Mutating a minibinder against the Holliday junction resolvase RecU

Target, RecU from Bacillales: MARRFYKRRPEASGQAFEDLIDSTNLQYKNGEVALIHKRPTPIKALKTQGNRVLSGVFEKKSTVDYDGIYRGKALYFEAKNTQSETSFPLANIEVHQLEHFETAEKHGALCFVLIRFEKKGTIFYVPFSFIQKCRKRAKEGGRKSIAYNEFLEHCPEVPVTLRANIDYLLFVDREIEGETA

Starting binder: MKRLVERLFRNPDRAIRDVVRELRRQPRLVTPRQVRIIERALRRLARDLARGGRPRARAIALRFQERLGRALGGDIRALVGFYWAVFQAARRAR

Backbone model:
């Protein structure tokens, strides 16, 4: 007999990862560690009633989903969830996200992606510089994806710690310390 | 943590030595006293894994992480150094 529970869609799986990040960001706020939040989806309001939007249209995104401040450093990042056990397609990172990261880095921000391999139970901290290396490879005729073993080789896995459920700021700390070395 | 645990099952002395070596490359993050605290905690982790085996490895590793955080007094710099050293040790052992 088939299992009888809600079948998760890809976006529903991504929502579970985003909920974990939101709870982690709340832990950072409550612990006075950092102020980091998910940007709301932009909507142009067409009709309102007091503080309620009765109708509106979605606007194109021009930024990334998460931003904040930590130790005086601006952070921008995305969260990506995949059902794959073997690879992550580069196309899963949208052009507007890449453009925002490129601009933000020029102004001194730290940019990264949190990538969850759901079936593996792993979350990687993926610096934007690693993404750019893989994109250059694809532009030069190489593969258009990042193999799971490449994440194991080049990207640290995000741990659970006393301060946060997925403590990705540990690796932001590492990057900040590397800048002062 | 999965790769550190696997390495501790195969050769605990080498796994710990490699992490300690990587810790010592990060004096701005981890003091010599903290390196000793981490090394002691890793040796306890290795013993607990040897007794509990693979079925209990996940629970043992989670308890280790909680104990380590407390032993370091919640020092974020030392924790950064530890997790980075674990990653580097595993990467260089490939």
């Amino acid at each position: 007999m088939a299992r009888r529970f809600y079948k998760r869609r890809p976006e529903a799986s991504g929502q579970a990862f985003e909920d974990l990040i939101d709870s982690t960001n709340l832990q950072y706020k409550n612990g006075e560690v950092a102020l980091i939040h998910k940007r709301p989806t932009p909507i142009k309001a067409l009709k309102t009633q007091g503080n309620r939007v009765l109708s509106g249209v979605f606007e194109k995104k021009s930024t990334v989903d998460y931003d904040g401040i930590y130790r005086g450093k601006a952070l921008y990042f995305e969260a990506k969830n995949t059902q794959s056990e073997t690879s992550f397609p580069l196309a899963n990172i949208e052009v507007h996200q890449l453009e925002h990261f490129e601009t933000a880095e020029k102004h001194g921000a730290l940019c990264f992606v949190l990538i969850r391999f759901e079936k593996k139970g792993t979350i990687f901290y993926v610096p934007f510089s690693f993404i750019q290396k893989c994109r250059k490879r694809a532009k030069e005729g190489g593969r258009k994806s990042i193999a799971y073993n490449e994440f194991l080789e080049h990207c640290p896995e995000v741990p659970v710690t006393l301060r946060a459920n997925i403590d990705y700021l540990l690796f932001v700390d590492r990057e900040i310390e590397g800048e002062t070395a | 943590m999965k790769r550190l645990v696997e390495r501790l099952f195969r050769n605990p002395d080498r796994a710990i030595r490699d992490v300690v070596r990587e810790l010592r490359r990060q004096p701005r993050l981890v003091t010599p006293r903290q390196v000793r605290i981490i090394e002691r905690a890793l040796r306890r982790l290795a013993r607990d894994l040897a007794r509990g085996g693979r079925p209990r490895a996940r629970a043992i590793a989670l308890r280790f992480q909680e104990r380590l955080g407390r032993a370091l007094g919640g020092d974020i710099r030392a924790l950064v150094g530890f997790y980075w050293a674990v990653f580097q040790a595993a990467r260089r052992a490939r």

However plausible they seem, the structures and binding effects described here are all computed, not measured.

1. Q: Phe87, in the binder's fifth helix, rests against the target's Glu153, His154, Cys155 and Pro156. What does F87I do? A: The mutant is predicted to bind far worse than the starting design, which remains the running best. It cannot be placed reliably on the target. A broad aromatic ring probably covers this stretch in a way that the smaller, branched isoleucine cannot.

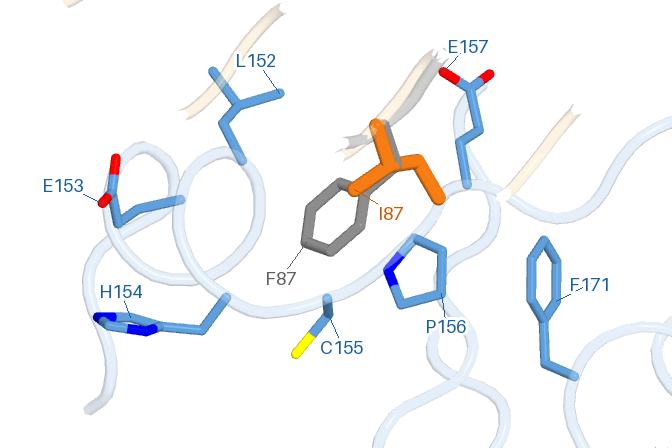
F87I laid onto the earlier design's pose, with the old side chain gray, the new one orange, and target residues including Glu153, His154, Cys155 and Pro156 blue. Dashes in these pictures mark polar contacts in a single prediction; the discussion ignores those that don't recur across predictions.

2. Q: One turn earlier, the binder's Tyr83 lies against target Pro159, Leu170 and Phe171. How does Y83A fare? A: It underperforms badly in silico and is dropped. No dependable binding arrangement emerges. These target residues form a hydrophobic patch, and replacing the ring with a methyl group would likely leave much of it uncovered.

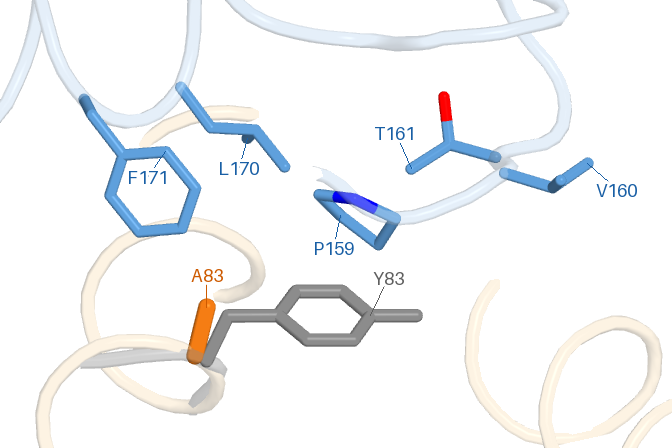
Y83A laid onto the earlier design's pose, near target Pro159, Leu170 and Phe171.

3. Q: Gln65, in the binder's fourth helix, hydrogen-bonds to the backbone of target Val160. What follows from Q65Y? A: Predicted affinity decreases sharply, so Gln65 stays. The mutant's position on the target is uncertain. Tyrosine can form hydrogen bonds too, but its bulky, rigid ring may be unable to put a donor where the flexible glutamine does.

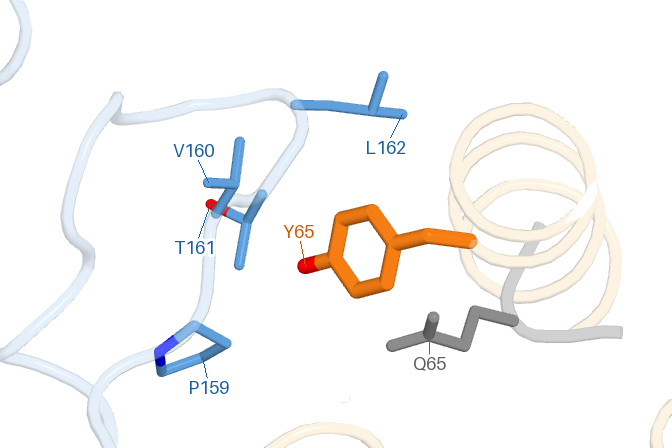
Q65Y with target Pro159, Val160, Thr161 and Leu162.

4. Q: Leu79, in the binder's fifth helix, only grazes target Leu170. How does L79E compare with the running best? A: It comes out ahead in the prediction and is carried forward. Glu79 makes only light contact with target Thr161 and Leu170, which does not explain the gain. A charged side chain may simply suit a partly exposed position at the edge of the interface.

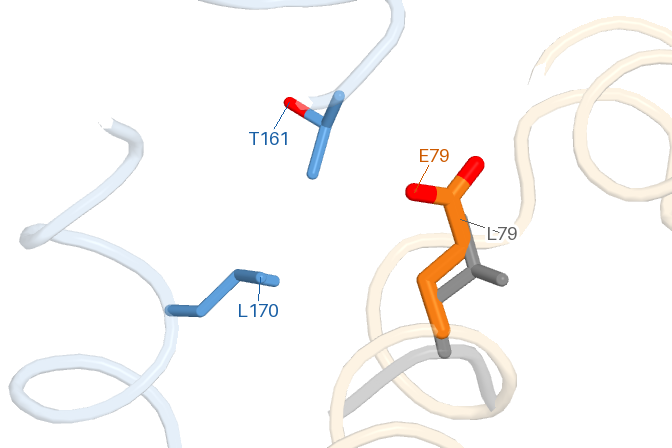
L79E beside target Thr161 and Leu170.

5. Q: The binder's neighbouring Val80 nestles among target Leu170, Asp173 and Arg174. What is the effect of V80I? A: The mutation is predicted to be severely damaging and is discarded. No well-defined complex results. Isoleucine is just one methylene group larger than valine, which suggests that there is little spare room against this target helix.

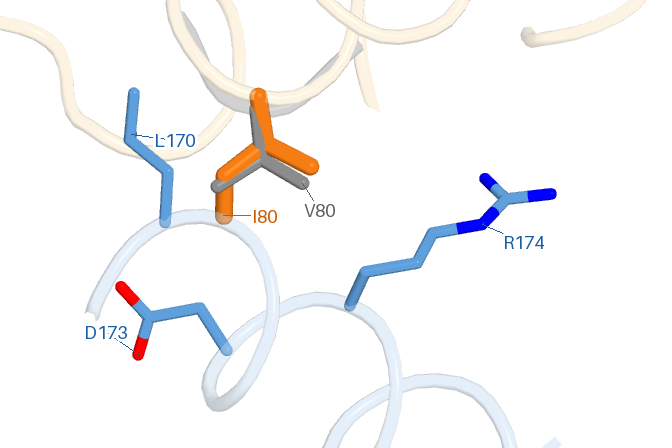
V80I with target Leu170, Asp173 and Arg174.

6. Q: In the running best, Lys2 of the binder's first helix hydrogen-bonds to the backbone of target Gly121. What happens with K2N? A: Predicted affinity increases, and K2N joins L79E in the running best. Asn2 only brushes target Lys120, Thr122 and Glu157 in this model, so the contacts offer no clear cause. Removing a positive charge near the target's Lys120 might help.

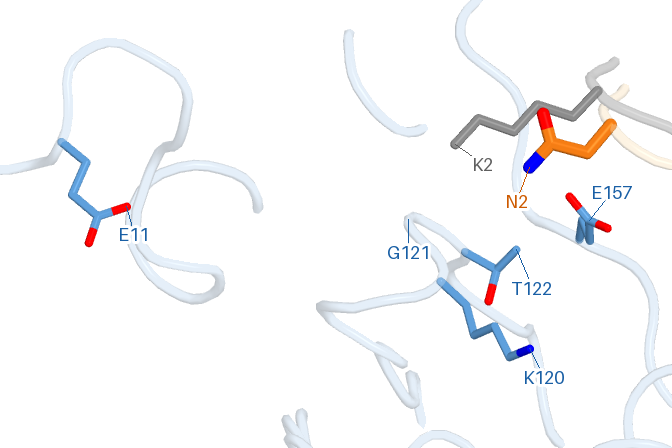
K2N near target Lys120, Gly121, Thr122 and Glu157.

7. Q: The binder's Glu79 lightly touches target Thr161 and Leu170. Where does E79G leave the design? A: It comes out far behind in the prediction, so Glu79 is retained. The mutant has no trustworthy placement on the target. Since the old contacts are so slight, a likelier cause is that glycine destabilizes the binder's fifth helix, which also presents Val80, Tyr83 and Phe87.

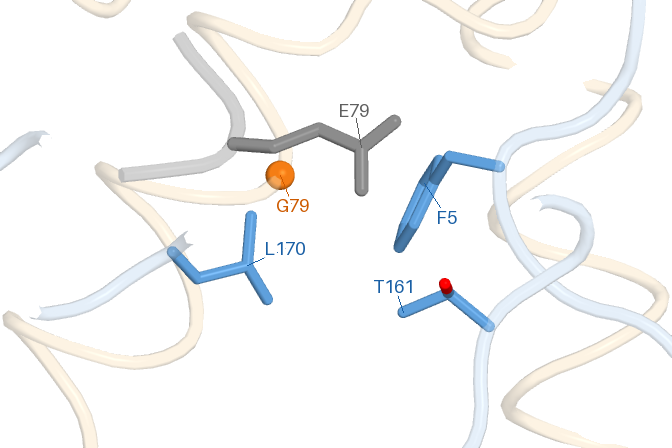
E79G with target Phe5, Thr161 and Leu170.

8. Q: Glu66, in the binder's fourth helix, makes marginal contact with target Leu162. What does E66M change? A: The mutant outperforms the running best in silico and replaces it. Met66 settles against target Val160, Thr161 and Leu162, and elsewhere the binder's Gln26 regains the hydrogen bond to target Arg174 seen in the starting design. A flexible, nonpolar side chain plausibly matches this largely hydrophobic stretch of loop better than a carboxylate does.

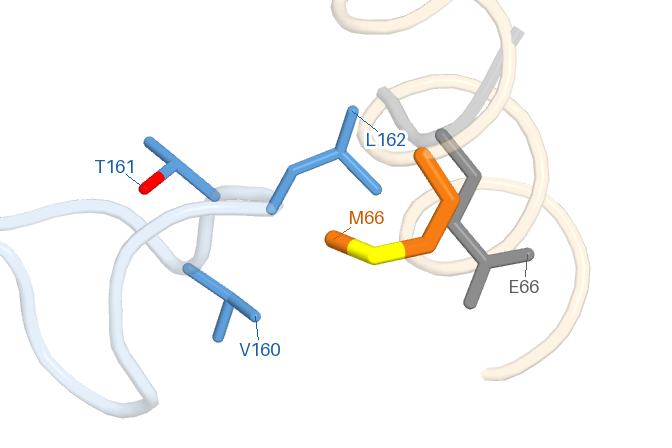
E66M alongside target Val160, Thr161 and Leu162.

9. Q: Gly69, a turn further along the same binder helix, just reaches target Leu162. How does G69Y turn out? A: It is predicted to bind much worse and is not kept. Tyr69 does lie against Leu162, but the binder's Met66 loses its packing with target Val160 and Thr161, and the binder's Arg70 loses its own with Leu162. The large ring appears to displace its neighbours, costing more than it adds.

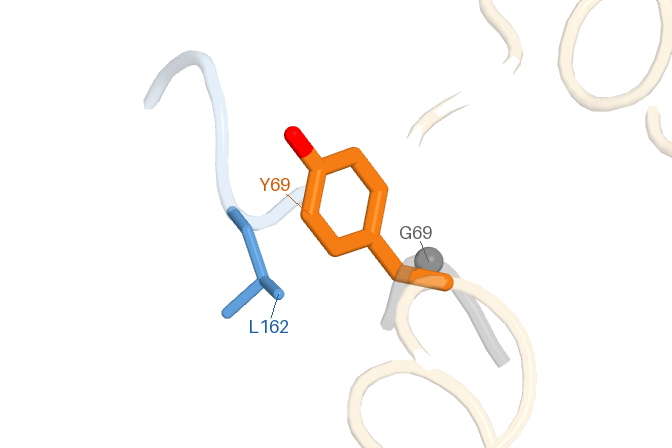
G69Y next to target Leu162.

10. Q: Met1, at the binder's amino terminus, has a glancing contact with target Glu157. What comes of M1H? A: Predicted affinity decreases, and Met1 stays. His1 skims target Lys120, Thr122 and Glu157, while the binder's Arg70 no longer rests against target Leu162. That loss may contribute, although the local contacts do not show why it occurs.

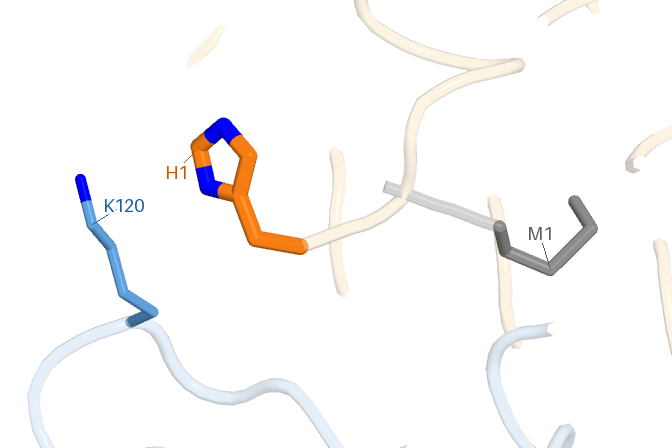
M1H near target Lys120, with the old binder laid onto the new pose.

11. Q: Ile76, in the binder's fifth helix, leans on target Arg163. What does I76T do? A: The mutation is predicted to be tolerated, with no clear gain, so the running best keeps Ile76. Thr76 makes only faint contact with target Arg163, Leu170 and Asp173. Close hydrophobic packing at this position therefore seems to matter little.

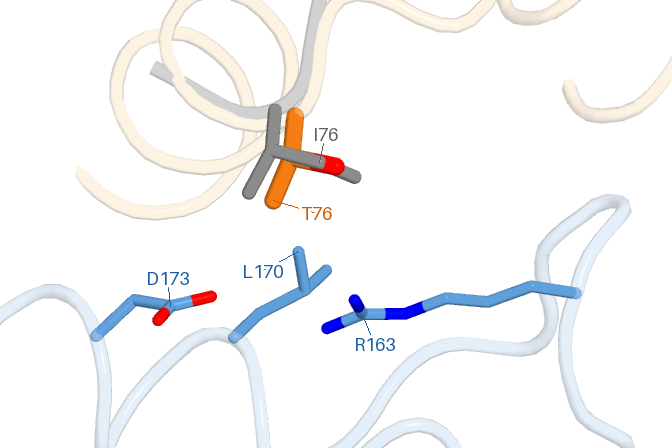
I76T with target Arg163, Leu170 and Asp173.

12. Q: Next along the binder, Arg77 forms a salt bridge with target Glu177. How does R77N compare? A: It comes out about level in the prediction and is not adopted. Asn77 has no lasting contact with the target. The salt bridge is apparently dispensable, perhaps because water competes well for charged groups at a protein's surface.

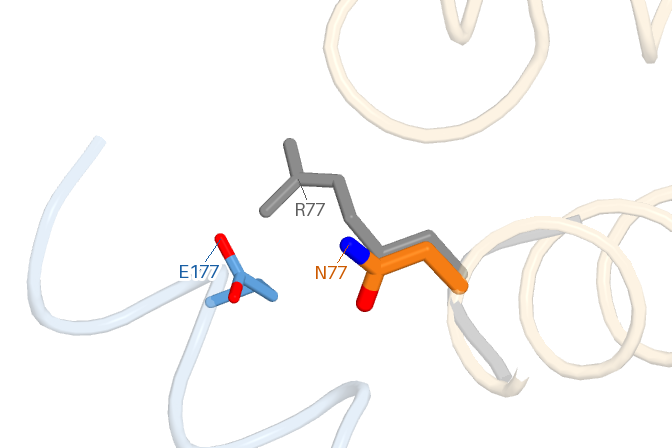
R77N and target Glu177.

13. Q: The binder's Val80 still sits against target Leu170, Asp173 and Arg174. What is the result of V80T? A: The mutant underperforms in silico, and valine remains. Thr80 keeps the packing with Leu170 and Arg174 but not Asp173, and the salt bridge from binder Arg94 to target Glu153 disappears. Threonine has nearly valine's shape but swaps a methyl for a hydroxyl. Taken with V80I, this suggests that the site is sensitive to both size and polarity.

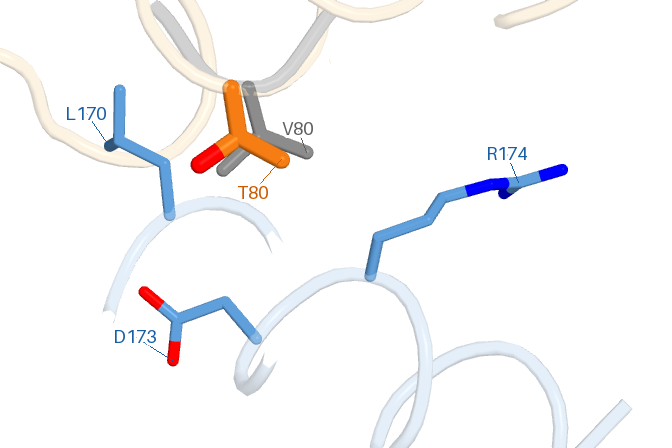
V80T among target Leu170, Asp173 and Arg174.

14. Q: In the running best, the binder's Asn2 now hydrogen-bonds to the backbone of target Gly121 and lies against Thr122. What happens with N2H? A: Predicted affinity is essentially unchanged, so Asn2 stays. His2 contacts target Thr122 and Glu157, and hydrogen-bonds to Glu157 instead of Gly121. One polar contact may substitute for the other, and both side chains largely avoid the original lysine's positive charge.

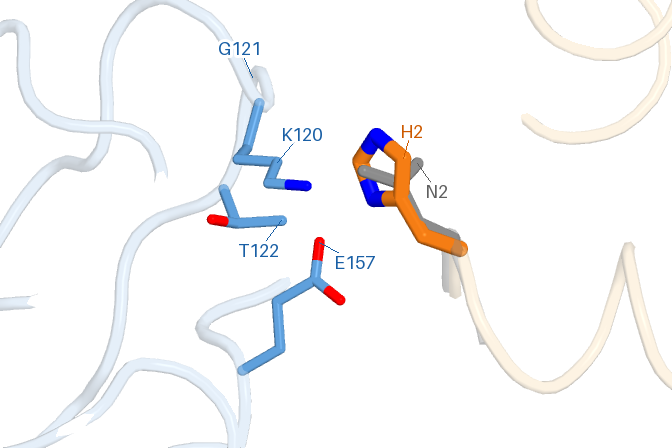
N2H with target Lys120, Gly121, Thr122 and Glu157.

15. Q: Arg58, in the binder's fourth helix, has no consistent contact with the target. What does the charge reversal R58E do? A: The mutant performs about the same in silico, leaving the running best as it is. Glu58 finds no regular partner on the target either, which probably explains why the sign of the charge matters so little.

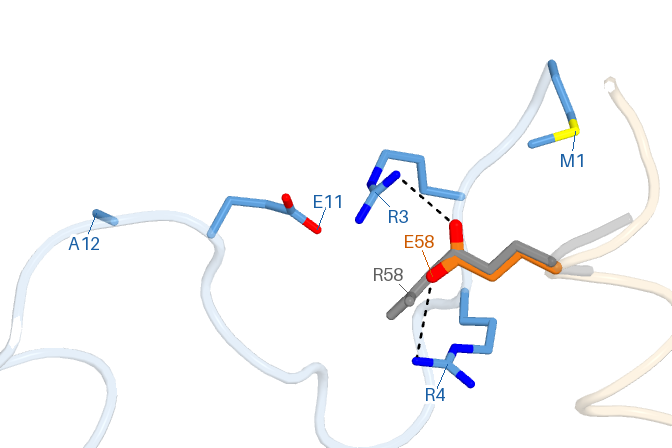
R58E with target Met1, Arg3, Arg4, Glu11 and Ala12.

The best design overall is L79E+K2N+E66M, which has a confidently modelled interface and is predicted to bind far better than the starting binder.

Final binder: MNRLVERLFRNPDRAIRDVVRELRRQPRLVTPRQVRIIERALRRLARDLARGGRPRARAIALRFQMRLGRALGGDIRAEVGFYWAVFQAARRAR

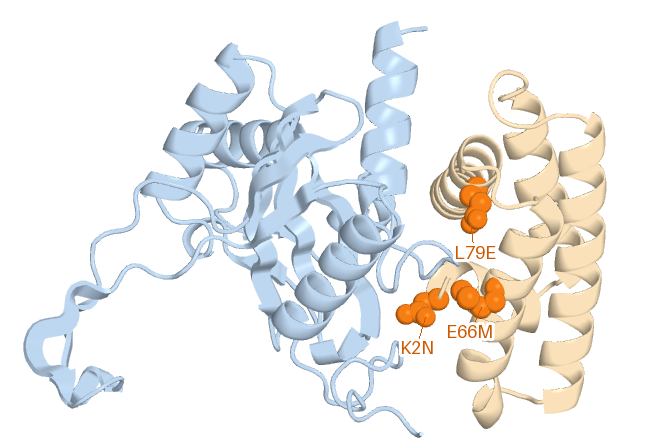
The whole final complex, with the target pale blue, the binder pale orange, and the side chains that differ from the start as orange spheres.

The predictions favor an interface built mainly on the binder's fourth and fifth helices. In the fifth, they favor aromatic rings at positions 83 and 87, with Tyr83 against target Pro159, Leu170 and Phe171, and Phe87 across target Glu153 to Pro156. Position 80 does best with the small, nonpolar valine. The binder's Trp84 also lies against target Phe171 and Arg174, though no mutant tests it. In the fourth helix, the preferred pairing is Gln65, hydrogen-bonded to the backbone of target Val160, and the flexible, hydrophobic Met66 along target Val160 to Leu162.

At the margins, the predictions favor glutamate at binder position 79 and asparagine or histidine at position 2, while positions 58, 76 and 77 each accept the one substitution tried. They argue against losing either ring at 83 or 87, enlarging Val80 or making it polar, placing tyrosine at 65 or 69, putting glycine into the helix at 79, and replacing Met1 with histidine.